Engineer: The surface this nanobody covers on the bacterial toxin HigB-2 is made of helices from both ends of the chain, with neighbouring strands and loops.

The target sequence is: MVIVETSVFTRLVCQLMEDEQYRKLQLVLIDNPKAGAVIPGSGGLRKVRWNLAGQGKRGGLRVIYYWTGALNEIYMLYVYSKNVRSDLSREQLRQLKQVVMKWEQ

The starting nanobody is: QVQLQESGGGLVQAGGSLRLSCAASGSISSGYVMGWYRQAPGKQRELVAVIWGDNPQYADSVKGRFTISRDNAKNTVYLQMDSLRPEDTAVYYCNAESLGGSGDDYWGQGTQVTVSS

Predicted complex (target, then binder):
């Protein structure tokens, strides 16, 4: 399983969770790439909720990713905290899907 | 191409406020994550805040004190900094990064913020 990160994701994940917590998230997705539900109408993008229990950085996180299936690649696209409206707009989801399509070329 | 120009930096007393502006020349589409970063002497550049659409996010050290916003009509991103502390002293840089491209990012020249005790 190969994990590929957008540069935006890399910068944000370093700010929003400790390295050990991110490693645990990676292991969860490697073991079960379907852990996040498919976002309806997104072309296969998935959202997983990640709670940092026992940490000072509370509020829960949302991770948007794409799993390629048989190609065994996970694209980590965006991460955000729950402190604002948690739903990405239809246009934002389309933009993330375009990132995936460009990378699959 | 996008060019970014910061303004609004300066010297301010602890507890005071400043508002930074980042004017973009060129089209900033909704596909850009806009952000503010800062670098104190001898330290690495660190994230302060980002905004994508209506989704702002903040470093823990500035939550509740700083507010990022954007005005699409003026092609400008703002950082409102309240309750400033001496540890906020740094050069503040504006950034625009395309979600679709590794290596497609743009940086301003920076504006100095100095918070006296």
């Amino acid at each position: 399983m190969v994990i590929v990160e957008t540069s935006v994701f890399t910068r944000l994940v370093c700010q929003l969770m400790e390295d050990e917590q991110y490693r645990k998230l990676q292991l969860v997705l490697i073991d079960n790439p379907k852990a996040g539900a498919v976002i309806p109408g997104s072309g296969g993008l998935r959202k997983v909720r990640w709670n940092l229990a026992g940490q000072g950085k509370r509020g829960g996180l949302r991770v948007i990713y794409y799993w390629t299936g048989a190609l065994n690649e996970i694209y980590m696209l965006y991460v955000y905290s729950k402190n604002v409206r948690s739903d990405l707009s239809r246009e934002q989801l389309r933009q993330l899907k375009q990132v995936v399509m460009k990378w699959e070329q | 191409q996008v060019q970014l120009q910061e303004s609004g930096g300066g010297l301010v007393q602890a507890g005071g406020s400043l508002r930074l502006s980042c004017a973009a020349s060129g089209s900033i589409s909704s596909g850009y994550v806009m952000g503010w970063y800062r670098q104190a002497p001898g330290k690495q550049r660190e994230l302060v805040a980002v905004i994508w659409g209506d989704n702002p996010q903040y470093a823990d050290s500035v939550k509740g004190r700083f507010t990022i916003s954007r005005d699409n009509a003026k092609n400008t991103v703002y950082l409102q900094m309240d309750s400033l502390r001496p540890e906020d002293t740094a050069v503040y840089y504006c950034n625009a990064e395309s979600l679709g491209g590794s290596g497609d990012d743009y940086w301003g020249q920076g504006t100095q913020v100095t918070v006296s005790s």

How does the binder sit on that surface?

Analyst: Every structure and every effect on binding discussed here is computed, not measured. Numbering runs sequentially along each chain and follows no antibody scheme. The binder's CDR2 lays W52 against target Y78, L88, Q92 and L96. In CDR3, binder N95, E97 and D105 surround target R11, while binder L99 rests on target V8 and L96. CDR1 and the framework add contacts, including binder Y37 against target R11.

Engineer: What happens with W52K and Q57L together in CDR2?

Analyst: The pair is predicted to destabilize the complex severely. Besides its packing, binder W52 has a backbone hydrogen bond to target Q92. Binder Q57 lies on target Y80 and hydrogen-bonds to Y78 and the backbone of V79 and S81. The variant cannot be placed reliably, so its contacts are unknown. Lysine lacks the broad ring and leucine lacks the polar amide, so either could be responsible. The starting design stays.

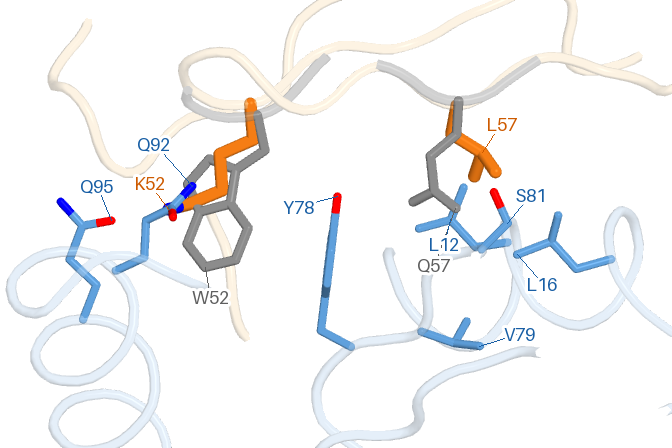
W52K and Q57L are laid onto the earlier design's pose, with old side chains gray, new ones orange and target residues, including Y78, V79, S81 and Q92, blue. Dashes in these pictures mark polar contacts in a single prediction; only those that persist from model to model count as bonds in the text.

Engineer: How about G100V with D105Y in CDR3?

Analyst: Predicted binding is unchanged. Binder G100 only grazes target V99 and W103, and valine likewise just brushes target Q95, Q98, V99 and K102. Tyrosine at binder position 105 gives up the salt bridge to target R11 for a marginal contact. That bridge may be dispensable, though the two effects could also cancel. Neither replacement is kept.

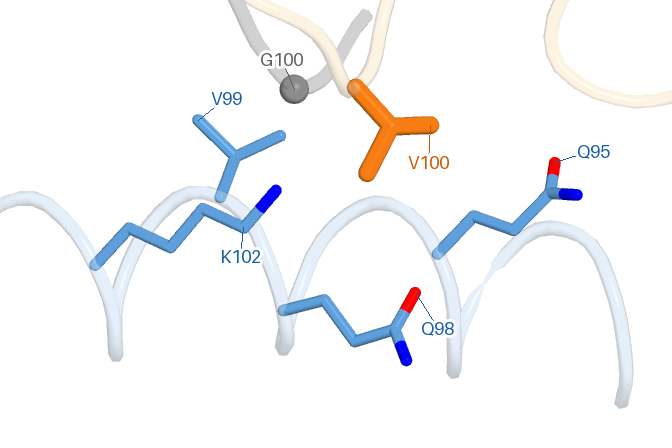
G100V is shown with target Q95, Q98, V99 and K102.

Engineer: And V33L in CDR1?

Analyst: It is predicted to be neutral. The binder's valine sits against target V8, and the longer leucine reaches target L12 as well. The added nonpolar contact brings no evident benefit, so valine stays.

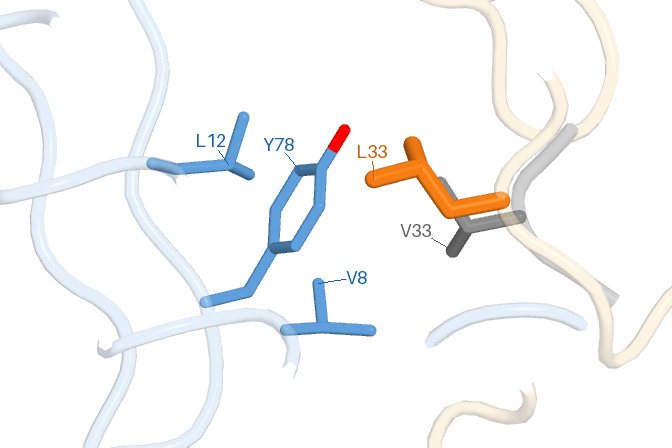
V33L is shown beside target V8, L12 and Y78.

Engineer: What does E97L do in CDR3?

Analyst: It is predicted to strengthen binding. Binder E97 lies against target S7 and V8, with a hydrogen bond to S7 and a salt bridge to R11. Leucine loses both polar links but packs against all three residues, and elsewhere binder N55 gains a hydrogen bond to target Y78. Plausibly, glutamate's bonds do not repay the cost of stripping water from its charge, whereas leucine fits against target V8 and the hydrocarbon stem of R11. This variant becomes the best design so far.

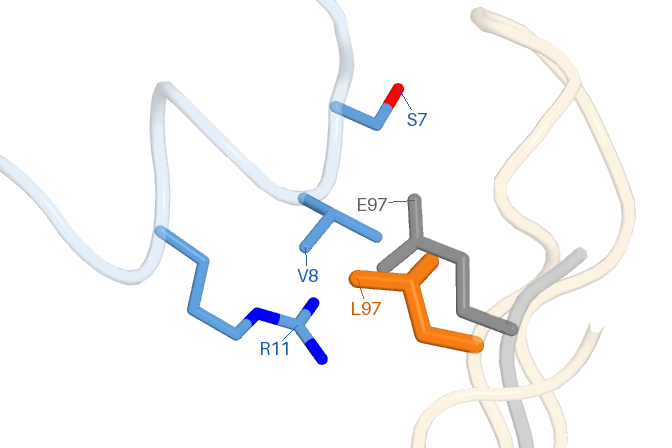
E97L is shown with target S7, V8 and R11.

Engineer: What about G53S in CDR2 with N95G in CDR3?

Analyst: Predicted binding is reduced. Binder G53 hardly meets target Q92, and serine there adds a hydrogen bond to target Q95. Glycine at binder position 95, however, loses the hydrogen bond to target R11 and has no stable contact.

The neighbours shift too. Binder S30 loses its hydrogen bond to target Q95, and binder N55 trades its bond to target Y78 for packing on R85. Binder D105 swaps its salt bridge with target R11 for a hydrogen bond to S7, while binder W107 settles against that arginine. Disturbance around target R11 may explain the loss, but neither replacement is tested alone. Both are dropped.

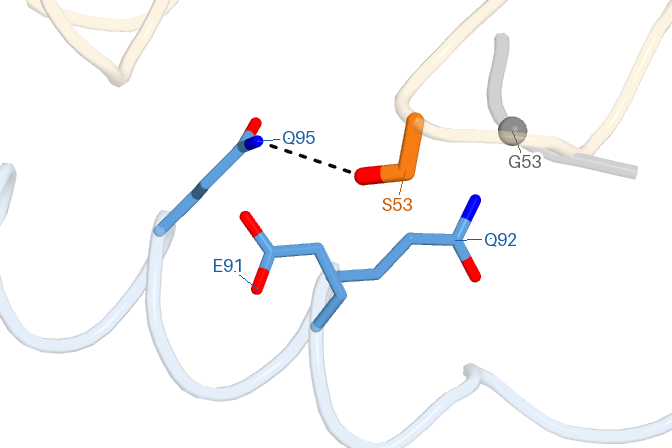
G53S is shown near target E91, Q92 and Q95.

Engineer: How does N55L in CDR2 fare with S102P in CDR3?

Analyst: Together they are predicted to stabilize the complex. Binder N55 hydrogen-bonds to target Y78 and S86, including the S86 backbone, whereas leucine nestles against target Y80, V84 and R85. Binder S102 has no lasting contact, and proline only skims target S7. Binder L99 also gains packing on target Y78 and Q95. The benefit could come from the new packing, from proline stiffening CDR3, or from both. The pair is carried forward.

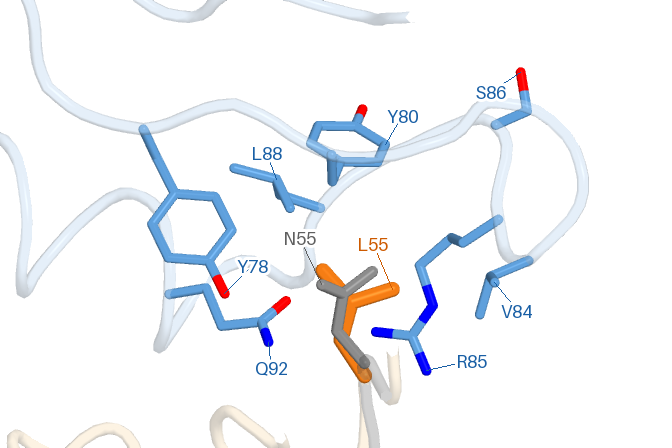
N55L is shown among target Y78, Y80, V84, R85 and S86.

Engineer: What about G101V in CDR3?

Analyst: Predicted binding is improved. Binder G101 makes only glancing contact with target S7, while valine reaches target V4, T6 and W103. The backbones of binder G100 and G103 also gain hydrogen bonds to target S7. In exchange, binder L47 loses a backbone hydrogen bond to target Q15, and binder L99 loses its packing on target Y78 and Q95. Giving this flexible position a side chain may both fill space and settle the loop. The replacement joins the best design so far.

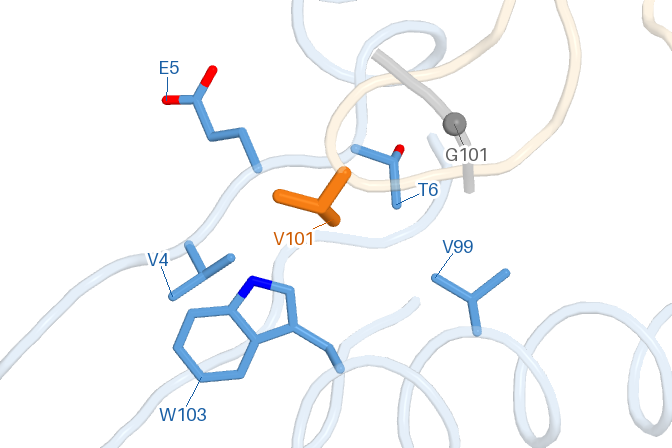
G101V is shown with target V4, T6 and W103, with the old binder laid onto the new pose.

Engineer: Back in CDR2, what does L55S do?

Analyst: It is predicted to leave binding about the same. Leucine's packing on target Y80, V84 and R85 gives way to a serine hydrogen bond with target Q92. Binder Q57 gains a hydrogen bond to target Y78, and binder D54 loses its salt bridge to target R85. Leucine stays, but it appears not to be required, which cautions against crediting it alone for the earlier paired gain.

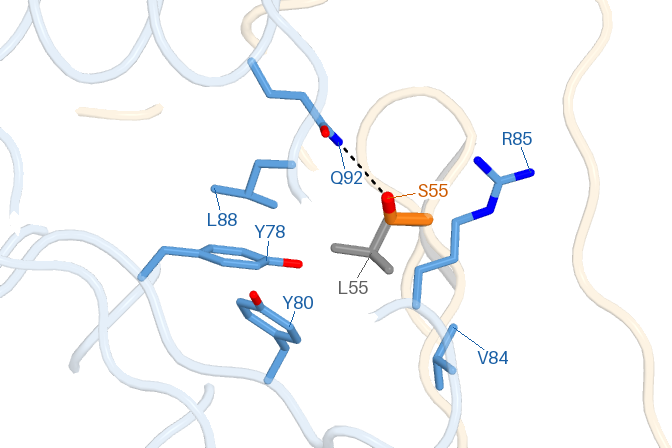
L55S is shown with target Y80, V84, R85 and Q92.

Engineer: And L97E, restoring the original CDR3 residue?

Analyst: That is predicted to weaken binding. Glutamate recovers the hydrogen bond to target S7 and the salt bridge to R11, and still lies against S7 and V8, but it lacks leucine's packing on R11. The preference for leucine therefore holds in the altered loop, and it stays. A salt bridge is not automatically worth more than a well-fitted nonpolar contact.

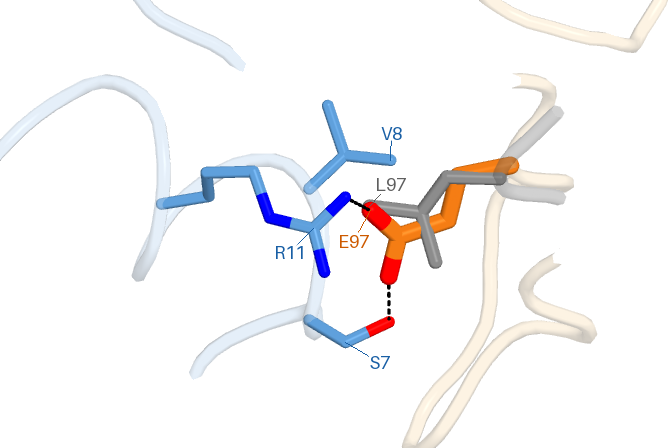
L97E is shown beside target S7, V8 and R11.

Engineer: What comes of L55M in CDR2?

Analyst: Predicted binding is unchanged. Methionine keeps leucine's contacts with target Y80, V84 and R85 and extends to Y78 and L88, while binder Q57 picks up target V84. With serine, leucine and methionine all faring alike, this position seems tolerant of both size and polarity. Leucine is retained.

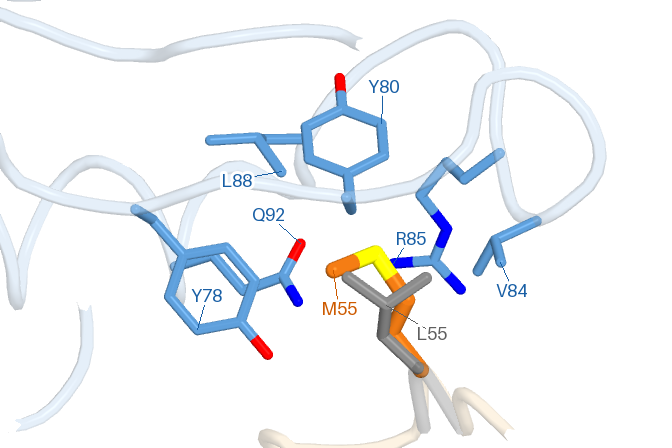
L55M is shown among target Y78, Y80, V84, R85 and L88.

Engineer: How about D105N in CDR3?

Analyst: The replacement is predicted to be neutral. The salt bridge from binder D105 to target R11 becomes a hydrogen bond from the similarly shaped, uncharged asparagine. The negative charge appears to add little here. The variant is not adopted.

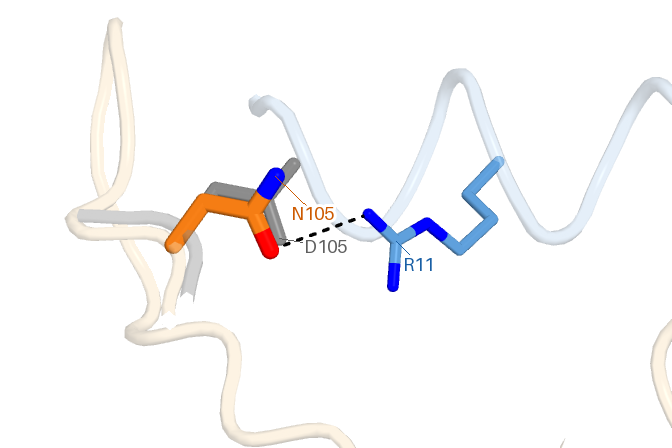
D105N is shown with target R11.

Engineer: What does L97Y do in the same loop?

Analyst: It is predicted to be deleterious. Tyrosine covers target S7, V8 and R11 as leucine does, and adds a hydrogen bond to S7, but binder L99 loses its contact with target V8. The larger ring may crowd that neighbour away, at a cost the new bond does not repay. Leucine remains.

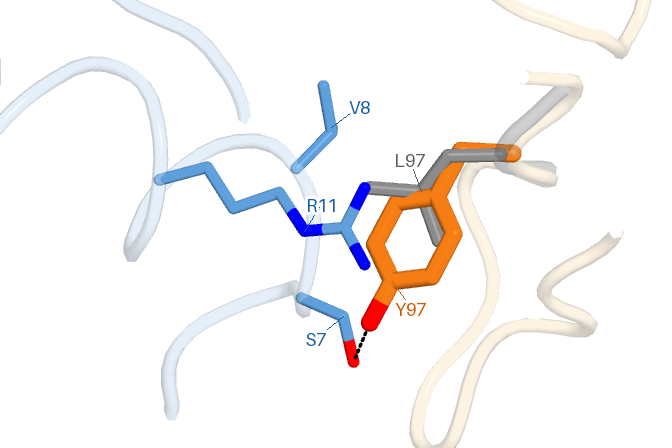
L97Y is shown against target S7, V8 and R11.

Engineer: And V101S, further along CDR3?

Analyst: Predicted binding holds about level. Serine keeps the contact with target W103 and replaces valine's packing on target V4 and T6 with a hydrogen bond to the backbone of target E5. This suggests that the advantage over glycine comes from having a small side chain, polar or not, or from reduced backbone freedom. Valine is kept.

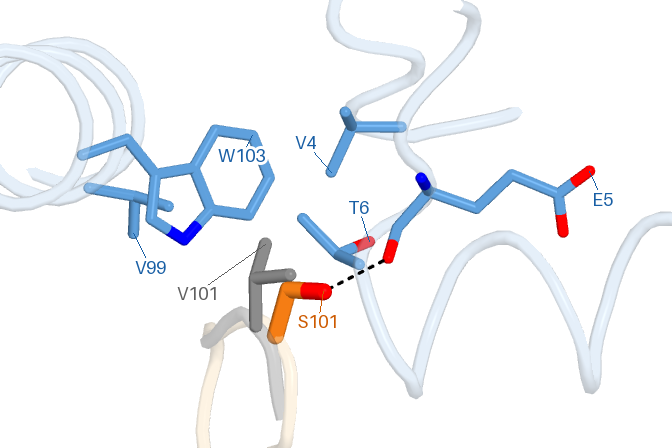
V101S is shown with target V4, E5, T6 and W103.

Engineer: What about G31S in CDR1?

Analyst: It is predicted neither to strengthen nor to weaken binding. Binder G31 scarcely reaches target Q95, and serine makes fuller contact with it. Leaning on a flexible polar side chain may simply be worth little. Glycine stays.

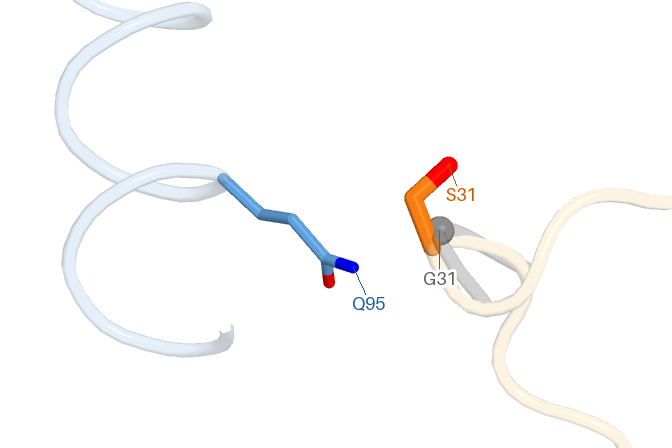
G31S is shown next to target Q95.

Engineer: How does P56L fare in CDR2?

Analyst: This variant is predicted to be neutral. Binder P56 rests on target V84, which leucine only grazes. Binder Q57 loses its hydrogen bond to the backbone of target S81 and gains one to Y78. Binder L55 also reaches target Y78, and binder L47 regains its backbone hydrogen bond to target Q15. These exchanges may offset one another, and proline is retained.

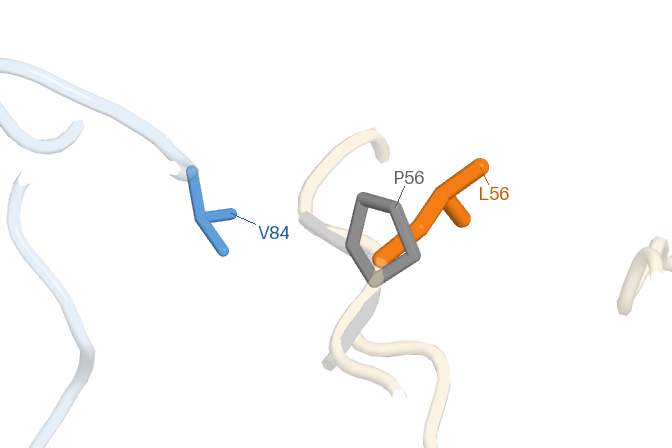
P56L is shown beside target V84.

Engineer: What about A59V in CDR2 together with L97F in CDR3?

Analyst: The combination is predicted to destabilize the complex. Binder position 59 makes no consistent target contact as either alanine or valine. Phenylalanine keeps leucine's contacts with target S7, V8 and R11, but binder L99 again comes off target V8. The resemblance to tyrosine points toward ring bulk as the cause, although an indirect effect of A59V cannot be excluded. Neither is kept.

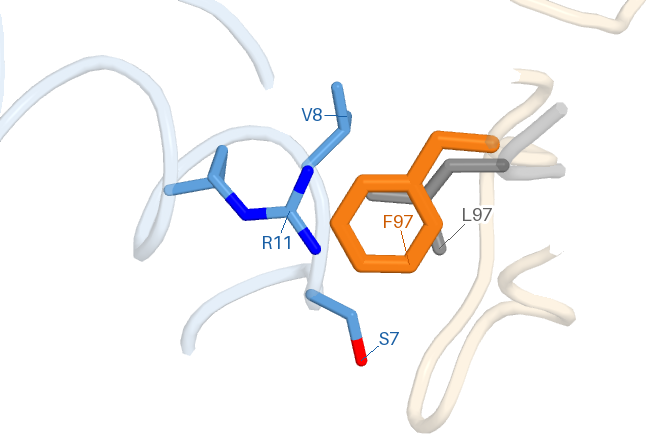
L97F is shown with target S7, V8 and R11.

Engineer: What happens with P56A in CDR2?

Analyst: Predicted binding is unchanged. Alanine loses most of proline's contact with target V84. As with leucine here, binder L55 gains target Y78, and binder Q57 exchanges its hydrogen bond to the target S81 backbone for one to Y78. The loop seems able to adjust without the proline ring, but gains nothing, so proline stays.

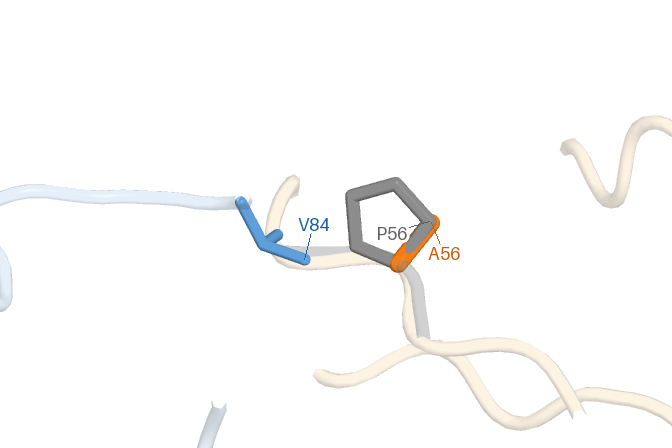
P56A is shown near target V84.

Engineer: And D105T in CDR3?

Analyst: It is predicted to have no appreciable effect on binding. Threonine gives up the salt bridge and hardly reaches target R11. Together with the asparagine result, this suggests that the bridge contributes little, perhaps because other binder residues already hold that arginine. Aspartate is retained.

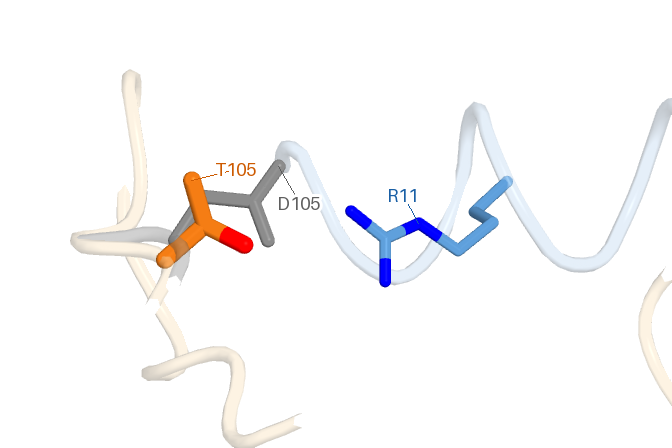
D105T is shown beside target R11.

Engineer: Which design comes out best overall?

Analyst: The one carrying N55L, E97L, G101V and S102P. Its predicted binding is greatly improved over the start, and its interface is modelled with confidence.

Its sequence is: QVQLQESGGGLVQAGGSLRLSCAASGSISSGYVMGWYRQAPGKQRELVAVIWGDLPQYADSVKGRFTISRDNAKNTVYLQMDSLRPEDTAVYYCNALSLGVPGDDYWGQGTQVTVSS

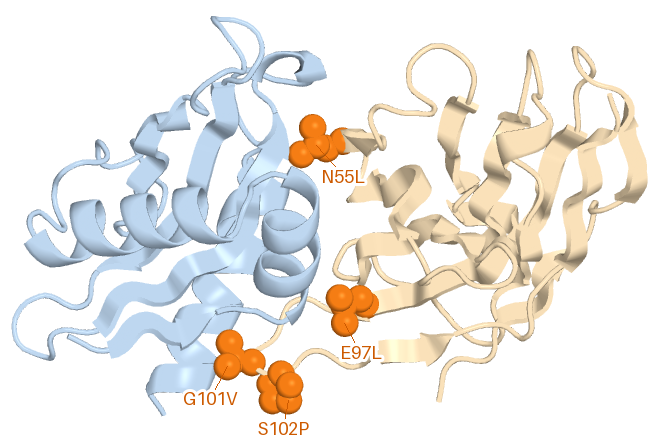
The whole final complex is shown with the target pale blue, the binder pale orange and the side chains that differ from the start as orange spheres.

Engineer: So what does this target want from a binder?

Analyst: The predictions favor a medium-sized aliphatic side chain at binder position 97, with leucine lying across target S7, V8 and R11 while binder L99 stays on target V8 and L96. They favor a small side chain over glycine at binder position 101, where valine or serine meets target W103. Binder L55 and P102 are favored as a pair, though position 55 also accepts serine or methionine.

They also favor keeping the binder's aromatic W52 against target Y78, L88, Q92 and L96, its Q57 amide on the backbone of target V79 and S81, and its N95 amide on target R11, although the evidence for these comes only from paired replacements. Binder positions 31, 33, 56, 100 and 105 tolerate the replacements tried without gaining from them.

The choices to avoid, on these predictions, are glutamate or tyrosine at binder position 97, probably phenylalanine there too, and the pairs W52K with Q57L and G53S with N95G.